Fitting a nanobody to a Streptomyces GAF domain

An arginine stood out at this site, a long, charged side chain on a stretch of helix otherwise lined with alanine and glycine. Nearby lay short loops and a second helix bearing leucines and glutamates. This surface belonged to the target, a GAF domain-containing protein from Streptomyces, and the binder was a nanobody of 114 residues.

Target sequence: MNTGRLLLLPDDPEAPERERRLAARGLGAAPVPALDAHAARLAAGAGAPFAGVNFVHTDHQYLAGLHPPGVPAAARRVARAHGFSPYVVVRRKALVLDDVLDYPRFSPNEAVDFSGIRAYLGAPLTDHDGFVLGTLWAAAREPRDWGREALALVKTLAAEVAPLVRGTAGA

Starting nanobody: DVQLQESGGGLVQAGGSLRLSCAASGSLSSFLIVGWWRQAPGKEREFVARISRDGSTRLADSVKGRFTISIDSAENTLALQMNRLKPEDTAVYYCFAVARFLYWGQGTQVTVSS

Co-folded model of the target and the binder:
Amino acid sequence: MNTGRLLLLPDDPEAPERERRLAARGLGAAPVPALDAHAARLAAGAGAPFAGVNFVHTDHQYLAGLHPPGVPAAARRVARAHGFSPYVVVRRKALVLDDVLDYPRFSPNEAVDFSGIRAYLGAPLTDHDGFVLGTLWAAAREPRDWGREALALVKTLAAEVAPLVRGTAGA
Amino acid sequence: DVQLQESGGGLVQAGGSLRLSCAASGSLSSFLIVGWWRQAPGKEREFVARISRDGSTRLADSVKGRFTISIDSAENTLALQMNRLKPEDTAVYYCFAVARFLYWGQGTQVTVSS
């Protein structure tokens, strides 16, 4: 019998406000090519095969940026409980998992069983006033020693996302 | 915009050495990350090594102790010294740079014969 304790997501009292902000900006419903490119920058620099930008809605997540980018727009909607980005959003701090299986809180996550994810590096994406909208992340199917250099990279690149999506004049 | 050009690839016997170079049209010290990935036939690209802006380096486990990555500031070139080469090191080696954009070189072939 599974008590459910290790599989539960944390409470997310900011979800209604996040949903309103995402809607107001038109975020989280379609791929953003600039964010695919942003994910590719992180993947290359961190030495990881996968990276992405998730906006975290009340009932789902959307992969607005993704590397490799070959996932169609309709398939970029993922379950709210999938992966580790919801924990980054709620904690408002970067999450560095060199091996997910070393962490009892995270090892039951379906990303381990269904996607084979063993390593995760994620940083919060903040709005202009510090509100967390989502996550920039890298991942691999084997353990990784991410190192402080990759952590610094993901934080630097995460800080660049808000200007990319807020600036309608961006190009 | 920024151009990256690899050189130094070729055919070498197992146990041998090669030195790859990557010339850049912009200052290498201004990029967030510079480094190397490689792609063996029929496989996906694989991380090899990187240098961060603060000079910190990281190498993939498969090449630790055999490869060394460095920047020659005077010549504005990135180098990959590859020693004790093995047949499994056979690949196209790509220089990359992370800045405002991600830049890739065109690749240089390294072939290690047994």

Every structure here, and every gain, loss or tie in binding, was computed rather than measured. Residues are numbered sequentially along each chain, without an antibody numbering scheme. Each variant was made from the running best, initially the starting nanobody, and compared with it.

The first variant swapped F to H at position 96 and F to W at position 101, both in the binder's CDR3 loop. F96 had rested on the target's A44 and G45, while F101 had only grazed its R41. Predicted binding trailed that of the running best by a wide margin, and both swaps were dropped. No reliable bound arrangement emerged. A polar histidine may have suited the alanine and glycine surface poorly, but the tryptophan could also have been responsible.

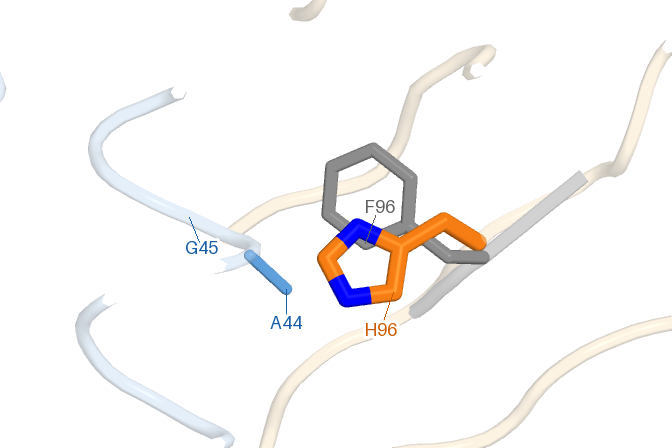
F to H at position 96, overlaid on the earlier pose near the target's A44 and G45, with the old side chain gray, the new one orange and target residues blue. In every panel, a dashed line is a polar contact in that particular model; the text follows the consensus of the predictions, so the two can differ.

The same two phenylalanines, one lying on the target's A44 and G45 and the other brushing R41, were next changed F to Y at position 96 and F to L at position 101. With these swaps, binding was likely to be far poorer, and neither was kept. The complex could not be modelled with confidence. Tyrosine adds a hydroxyl that might be hard to bury against a helix, although the paired swap again left the cause open.

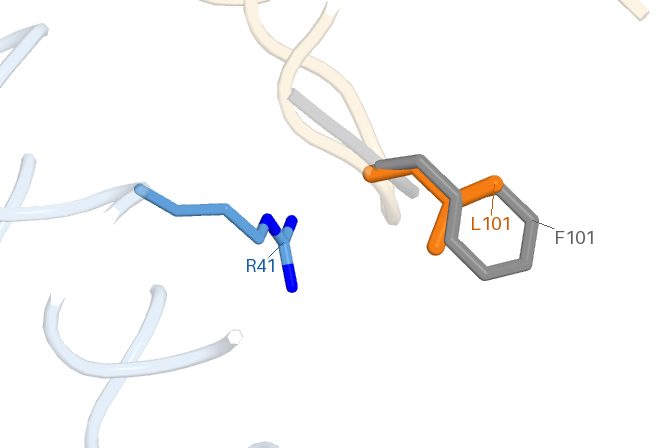
F to L at position 101, overlaid on the earlier pose beside the target's R41.

Then came R to Y at position 100, where the binder's backbone had hydrogen-bonded to the target's R41. In the predictions, this variant seemed to bind much less strongly than the running best, so arginine stayed. No dependable pose was found. Tyrosine has the same backbone groups, so the original contact did not explain the loss; an effect on loop shape or charge was possible.

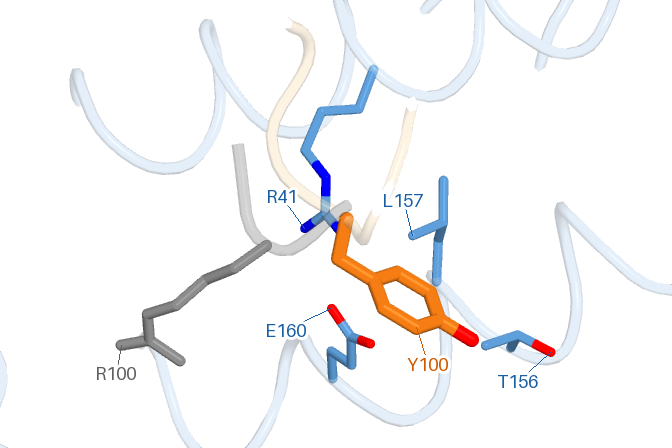
R to Y at position 100, overlaid on the earlier pose with the target's R41, T156, L157 and E160.

Next door, the binder's A99 also made a backbone hydrogen bond to the target's R41, and it was swapped A to Y at position 99. With tyrosine there, the target was expected to be held about equally tightly, and the running best was unchanged. The backbone bond survived, and the binder's R58 gained a hydrogen bond to the backbone of the target's D145. The ring apparently found room but little useful to touch.

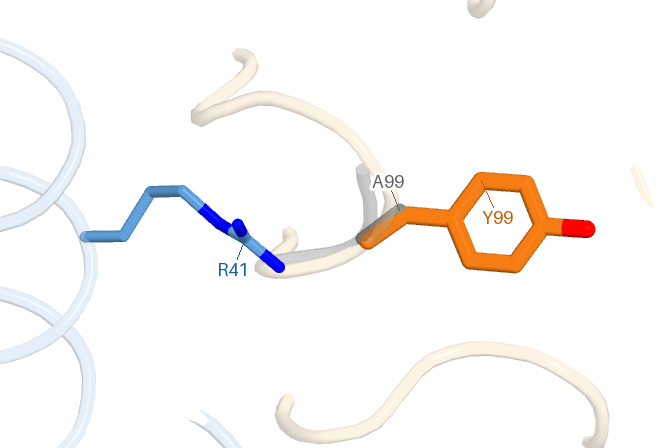
A to Y at position 99, beside the target's R41.

The next variant combined R to K at position 58, in CDR2, with L to I at position 102, in CDR3. R58 had formed salt bridges with the target's D145 and E149, and L102 had nestled against A40, R41 and A44. Against the running best, the pair likely lost heavily on binding, and it was discarded. Its placement on the target was uncertain. Both swaps look conservative, but lysine has less reach than arginine and isoleucine branches closer to the backbone than leucine. Either difference could have mattered.

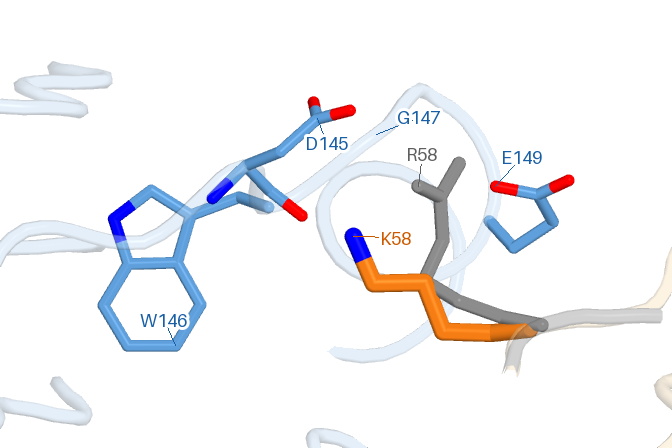
R to K at position 58, overlaid on the earlier pose with the target's D145, W146, G147 and E149.

A single swap followed, L to A at position 102, shortening the side chain that lay across the target's A40, R41 and A44. Computed binding fell far behind that of the running best, and leucine was retained. No convincing complex formed in the model. Where a target offers small side chains, the binder must supply the bulk, and alanine probably left that space unfilled.

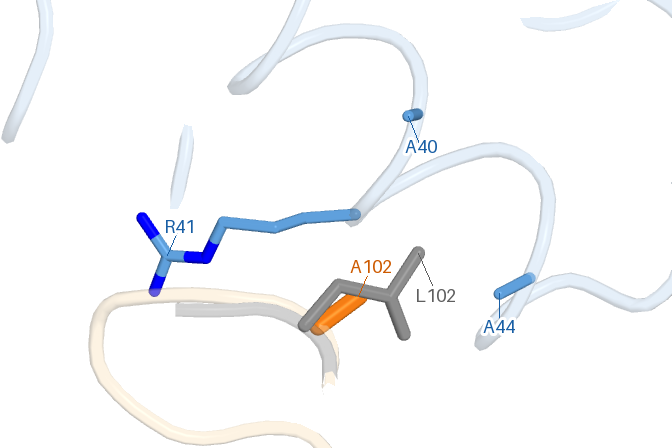
L to A at position 102, overlaid on the earlier pose with the target's A40, R41 and A44.

Another variant paired R to Y at position 50, in CDR2, with R to E at position 100. R50 had hydrogen-bonded to the target's backbone at G45, A46 and W146, and R100 had used its own backbone to bond to R41. If both swaps were made, binding was predicted to be much poorer, so both were set aside. The model gave no trustworthy pose. Tyrosine could hardly reproduce arginine's spread of hydrogen-bond donors, but position 100 had already proved sensitive alone, so the loss could not be assigned to position 50.

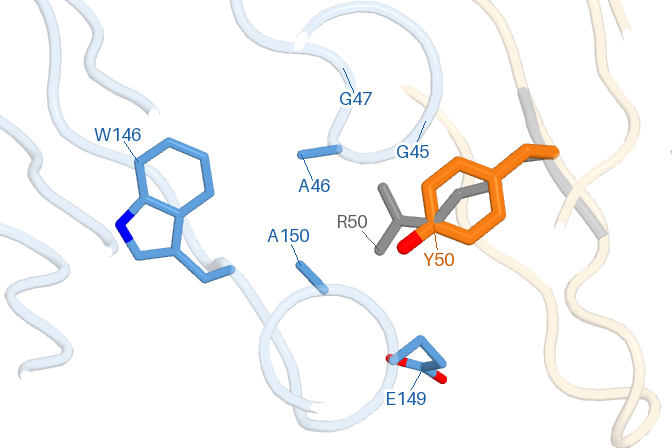
R to Y at position 50, overlaid on the earlier pose with the target's G45, A46, G47, W146, E149 and A150.

The swap R to N at position 58 replaced the binder's salt-bridge partner for the target's D145 and E149 with a shorter, neutral residue. This variant seemed, by computation, to bind more strongly, and it became the running best. N58 gave up the salt bridges and hydrogen-bonded to the backbone of D145. Exposed salt bridges often gain little once the cost of displacing water is paid, and a compact amide may have served this loop more economically.

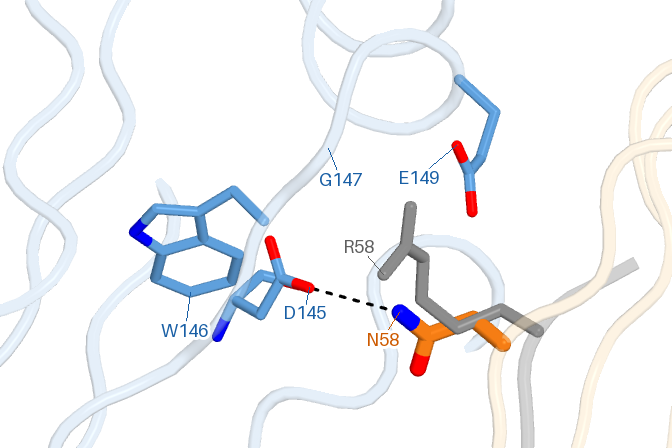
R to N at position 58, with the target's D145, W146, G147 and E149.

With N58 in place, the next swaps were F to S at position 101 and L to F at position 102. F101 had skimmed the target's R41, and L102 had sat against A40, R41 and A44. Had these been adopted, the target would have been held far more weakly, according to the prediction, and they went no further. No pose was well supported. A rigid ring may have fitted poorly where leucine had been, or serine may have deprived the loop of support.

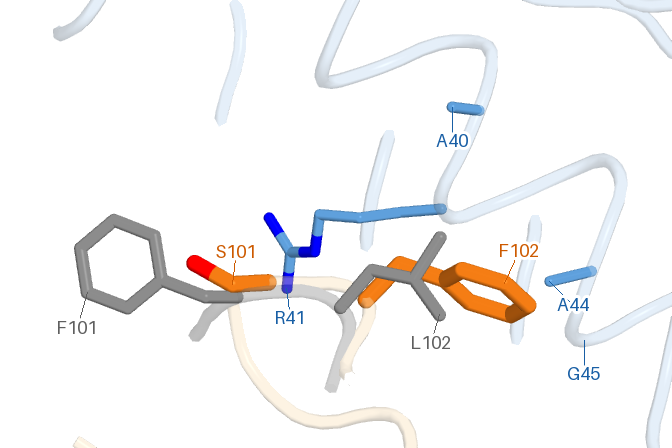
L to F at position 102 and F to S at position 101, overlaid on the earlier pose with the target's A40, R41, A44 and G45.

In CDR1, L to V at position 32 altered a side chain that leaned on the target's L153. Against the running best, valine likely lost on binding, and it was not kept. V32 only just reached L153. Elsewhere, the binder's S56 gained a hydrogen bond to the target's E149, while the binder's D54 came close to that same negative charge. Reduced hydrophobic contact, perhaps with some repulsion, was a plausible explanation.

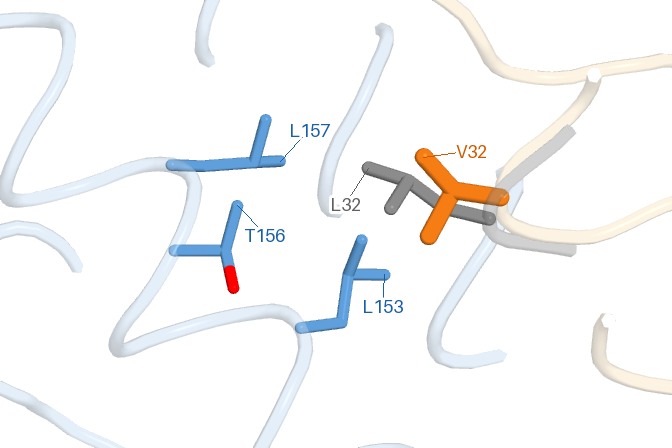
L to V at position 32, with the target's L153, T156 and L157.

The following variant joined T to S at position 57 with L to F at position 102. T57 had made only glancing contact with the target's E149, whereas L102 had covered A40, R41 and A44. Its modelled binding lagged far behind that of the running best, and both swaps were abandoned. The binder could not be placed reliably. F102 had now appeared in two large losses with different partners, which cast suspicion on it without isolating it.

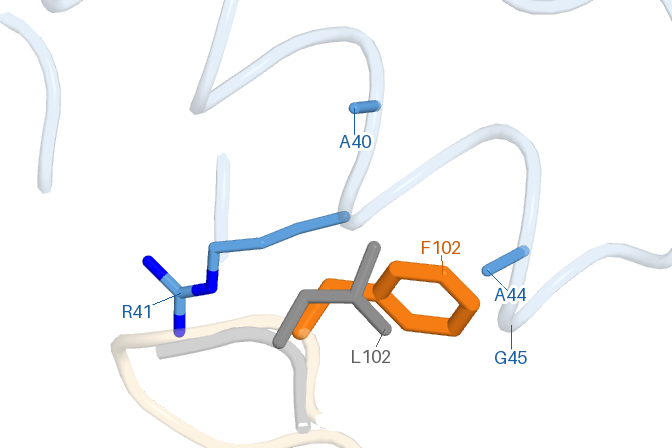
L to F at position 102, overlaid on the earlier pose with the target's A40, R41, A44 and G45.

The leucine against the target's A40, R41 and A44 was then changed alone, L to Q at position 102. With glutamine, binding was likely to be far poorer, and leucine remained. Again there was no credible pose. Glutamine is close to leucine in size but polar, so this patch appeared to need hydrophobic character as well as bulk.

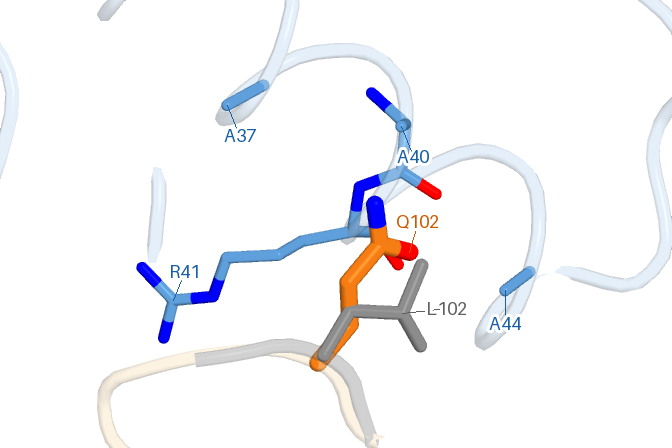
L to Q at position 102, overlaid on the earlier pose with the target's A37, A40, R41 and A44.

Next were I to Y at position 33 and T to E at position 57. I33 had fitted against the target's G45 and L153, and T57 had lightly touched E149. The predictions suggested that this variant bound much less strongly than the running best, which stayed as it was. The bound geometry was unresolved. Tyrosine may have crowded the space between the helices, and glutamate may have repelled E149, but the effects could not be separated.

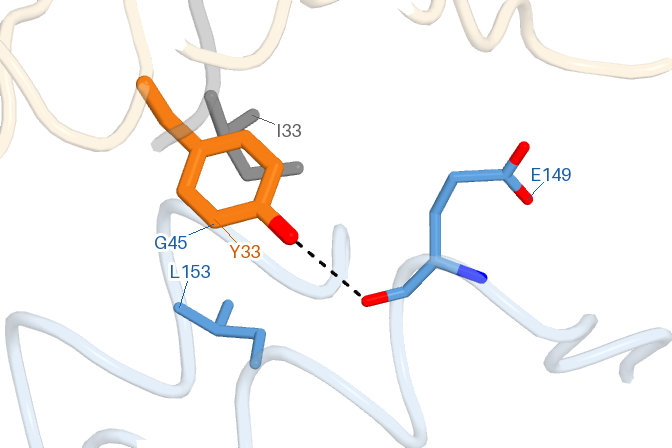
I to Y at position 33, with the target's G45, E149 and L153.

Another pair was L to Y at position 32 and S to I at position 56. L32 had rested on the target's L153, and S56 had scarcely met E149. With these swaps, the target was expected to be held more tightly, and both entered the running best. Y32 lay along L153, T156 and L157 and hydrogen-bonded to E160, while I56 settled against the target's R148. Tyrosine plausibly suited a hydrophobic patch with an acidic edge, and the result agreed with valine having been too short. Isoleucine also added contact, however, so neither swap earned sole credit.

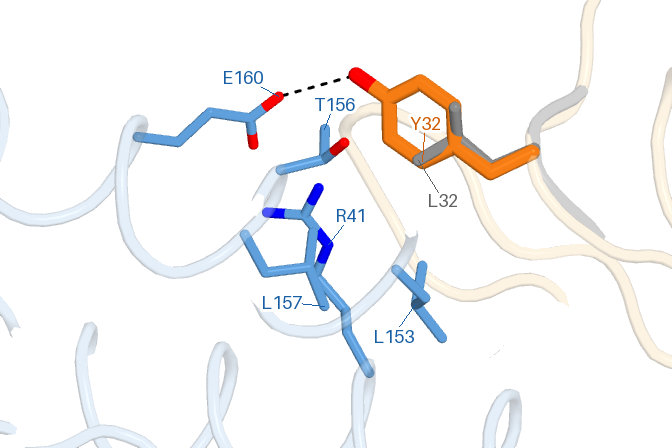
L to Y at position 32, with the target's R41, L153, T156, L157 and E160.

On that design came I to V at position 33 and A to V at position 99. I33 had contacted the target's G45, E149 and L153, and A99 had kept its backbone bond to R41. Against the running best, these valines likely lost by a large margin, and neither was carried forward. No firm pose resulted. V33 might have left a gap. Since tyrosine had been tolerated at 99, any trouble there more probably came from valine's branching near the backbone than from its size.

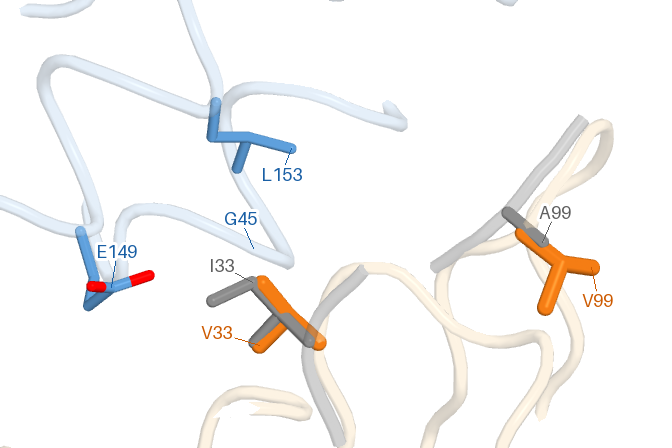
I to V at position 33 and A to V at position 99, with the target's G45, E149 and L153.

A further variant swapped T to P at position 57 and A to G at position 99. T57 had been at the fringe of the target's E149, and A99 had bonded to R41 through its backbone. Predicted binding surpassed that of the running best, and both swaps were kept. P57 made no lasting target contact, and G99 preserved the backbone bond. The binder's I33 and R50 lost their contacts with E149, including a salt bridge from R50, so the contacts did not explain the gain. Proline may have stiffened CDR2, or glycine may have eased the turn in CDR3.

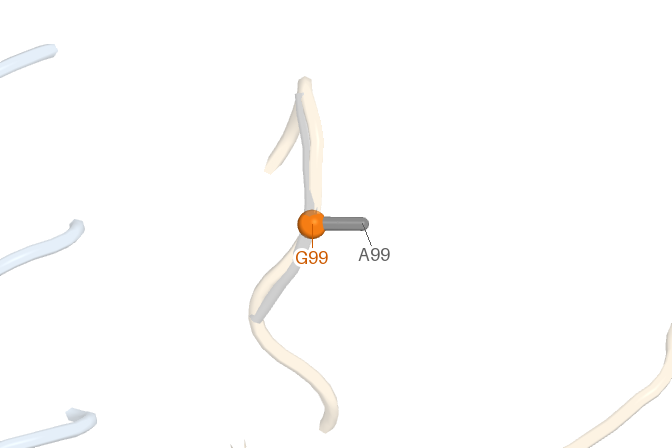
A to G at position 99, with no target residue close enough to be drawn.

That variant was the best overall, carrying Y32, I56, P57, N58 and G99. It was predicted to bind far better than the starting nanobody, with a confidently modelled interface in which I56 now lay against the target's E149.

Final nanobody: DVQLQESGGGLVQAGGSLRLSCAASGSLSSFYIVGWWRQAPGKEREFVARISRDGIPNLADSVKGRFTISIDSAENTLALQMNRLKPEDTAVYYCFAVGRFLYWGQGTQVTVSS

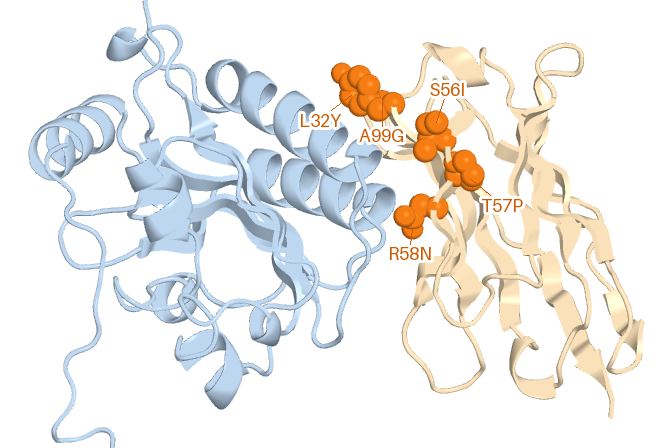
The whole final complex, with the target pale blue, the binder pale orange and side chains that differ from the start as orange spheres.

The predictions favored a binder that covered the target's A40 to G47 stretch with hydrophobic side chains. Leucine at 102 had the clearest support, with F96, I33 and the untested framework residues W37, F47 and W104 completing the cover. The target's R41 was met by the binder's V98 and the backbone at 99, where glycine served in the best design. The target's exposed backbone took hydrogen bonds from the binder's R50 and from a short, neutral asparagine at 58. Along the second helix, the predictions favored tyrosine at 32 together with isoleucine at 56, while proline at 57 arrived together with G99.

They argued against a small or polar residue at 102, valine at 32 and tyrosine in place of R100. Other shapes at 102 and changes at 33, 50, 96 and 101 also warranted caution, though these lost only in pairs. Salt bridges to the target's D145 and E149 appeared dispensable, and the modelled preference was for close hydrophobic fit supported by hydrogen bonds, many of them involving backbone.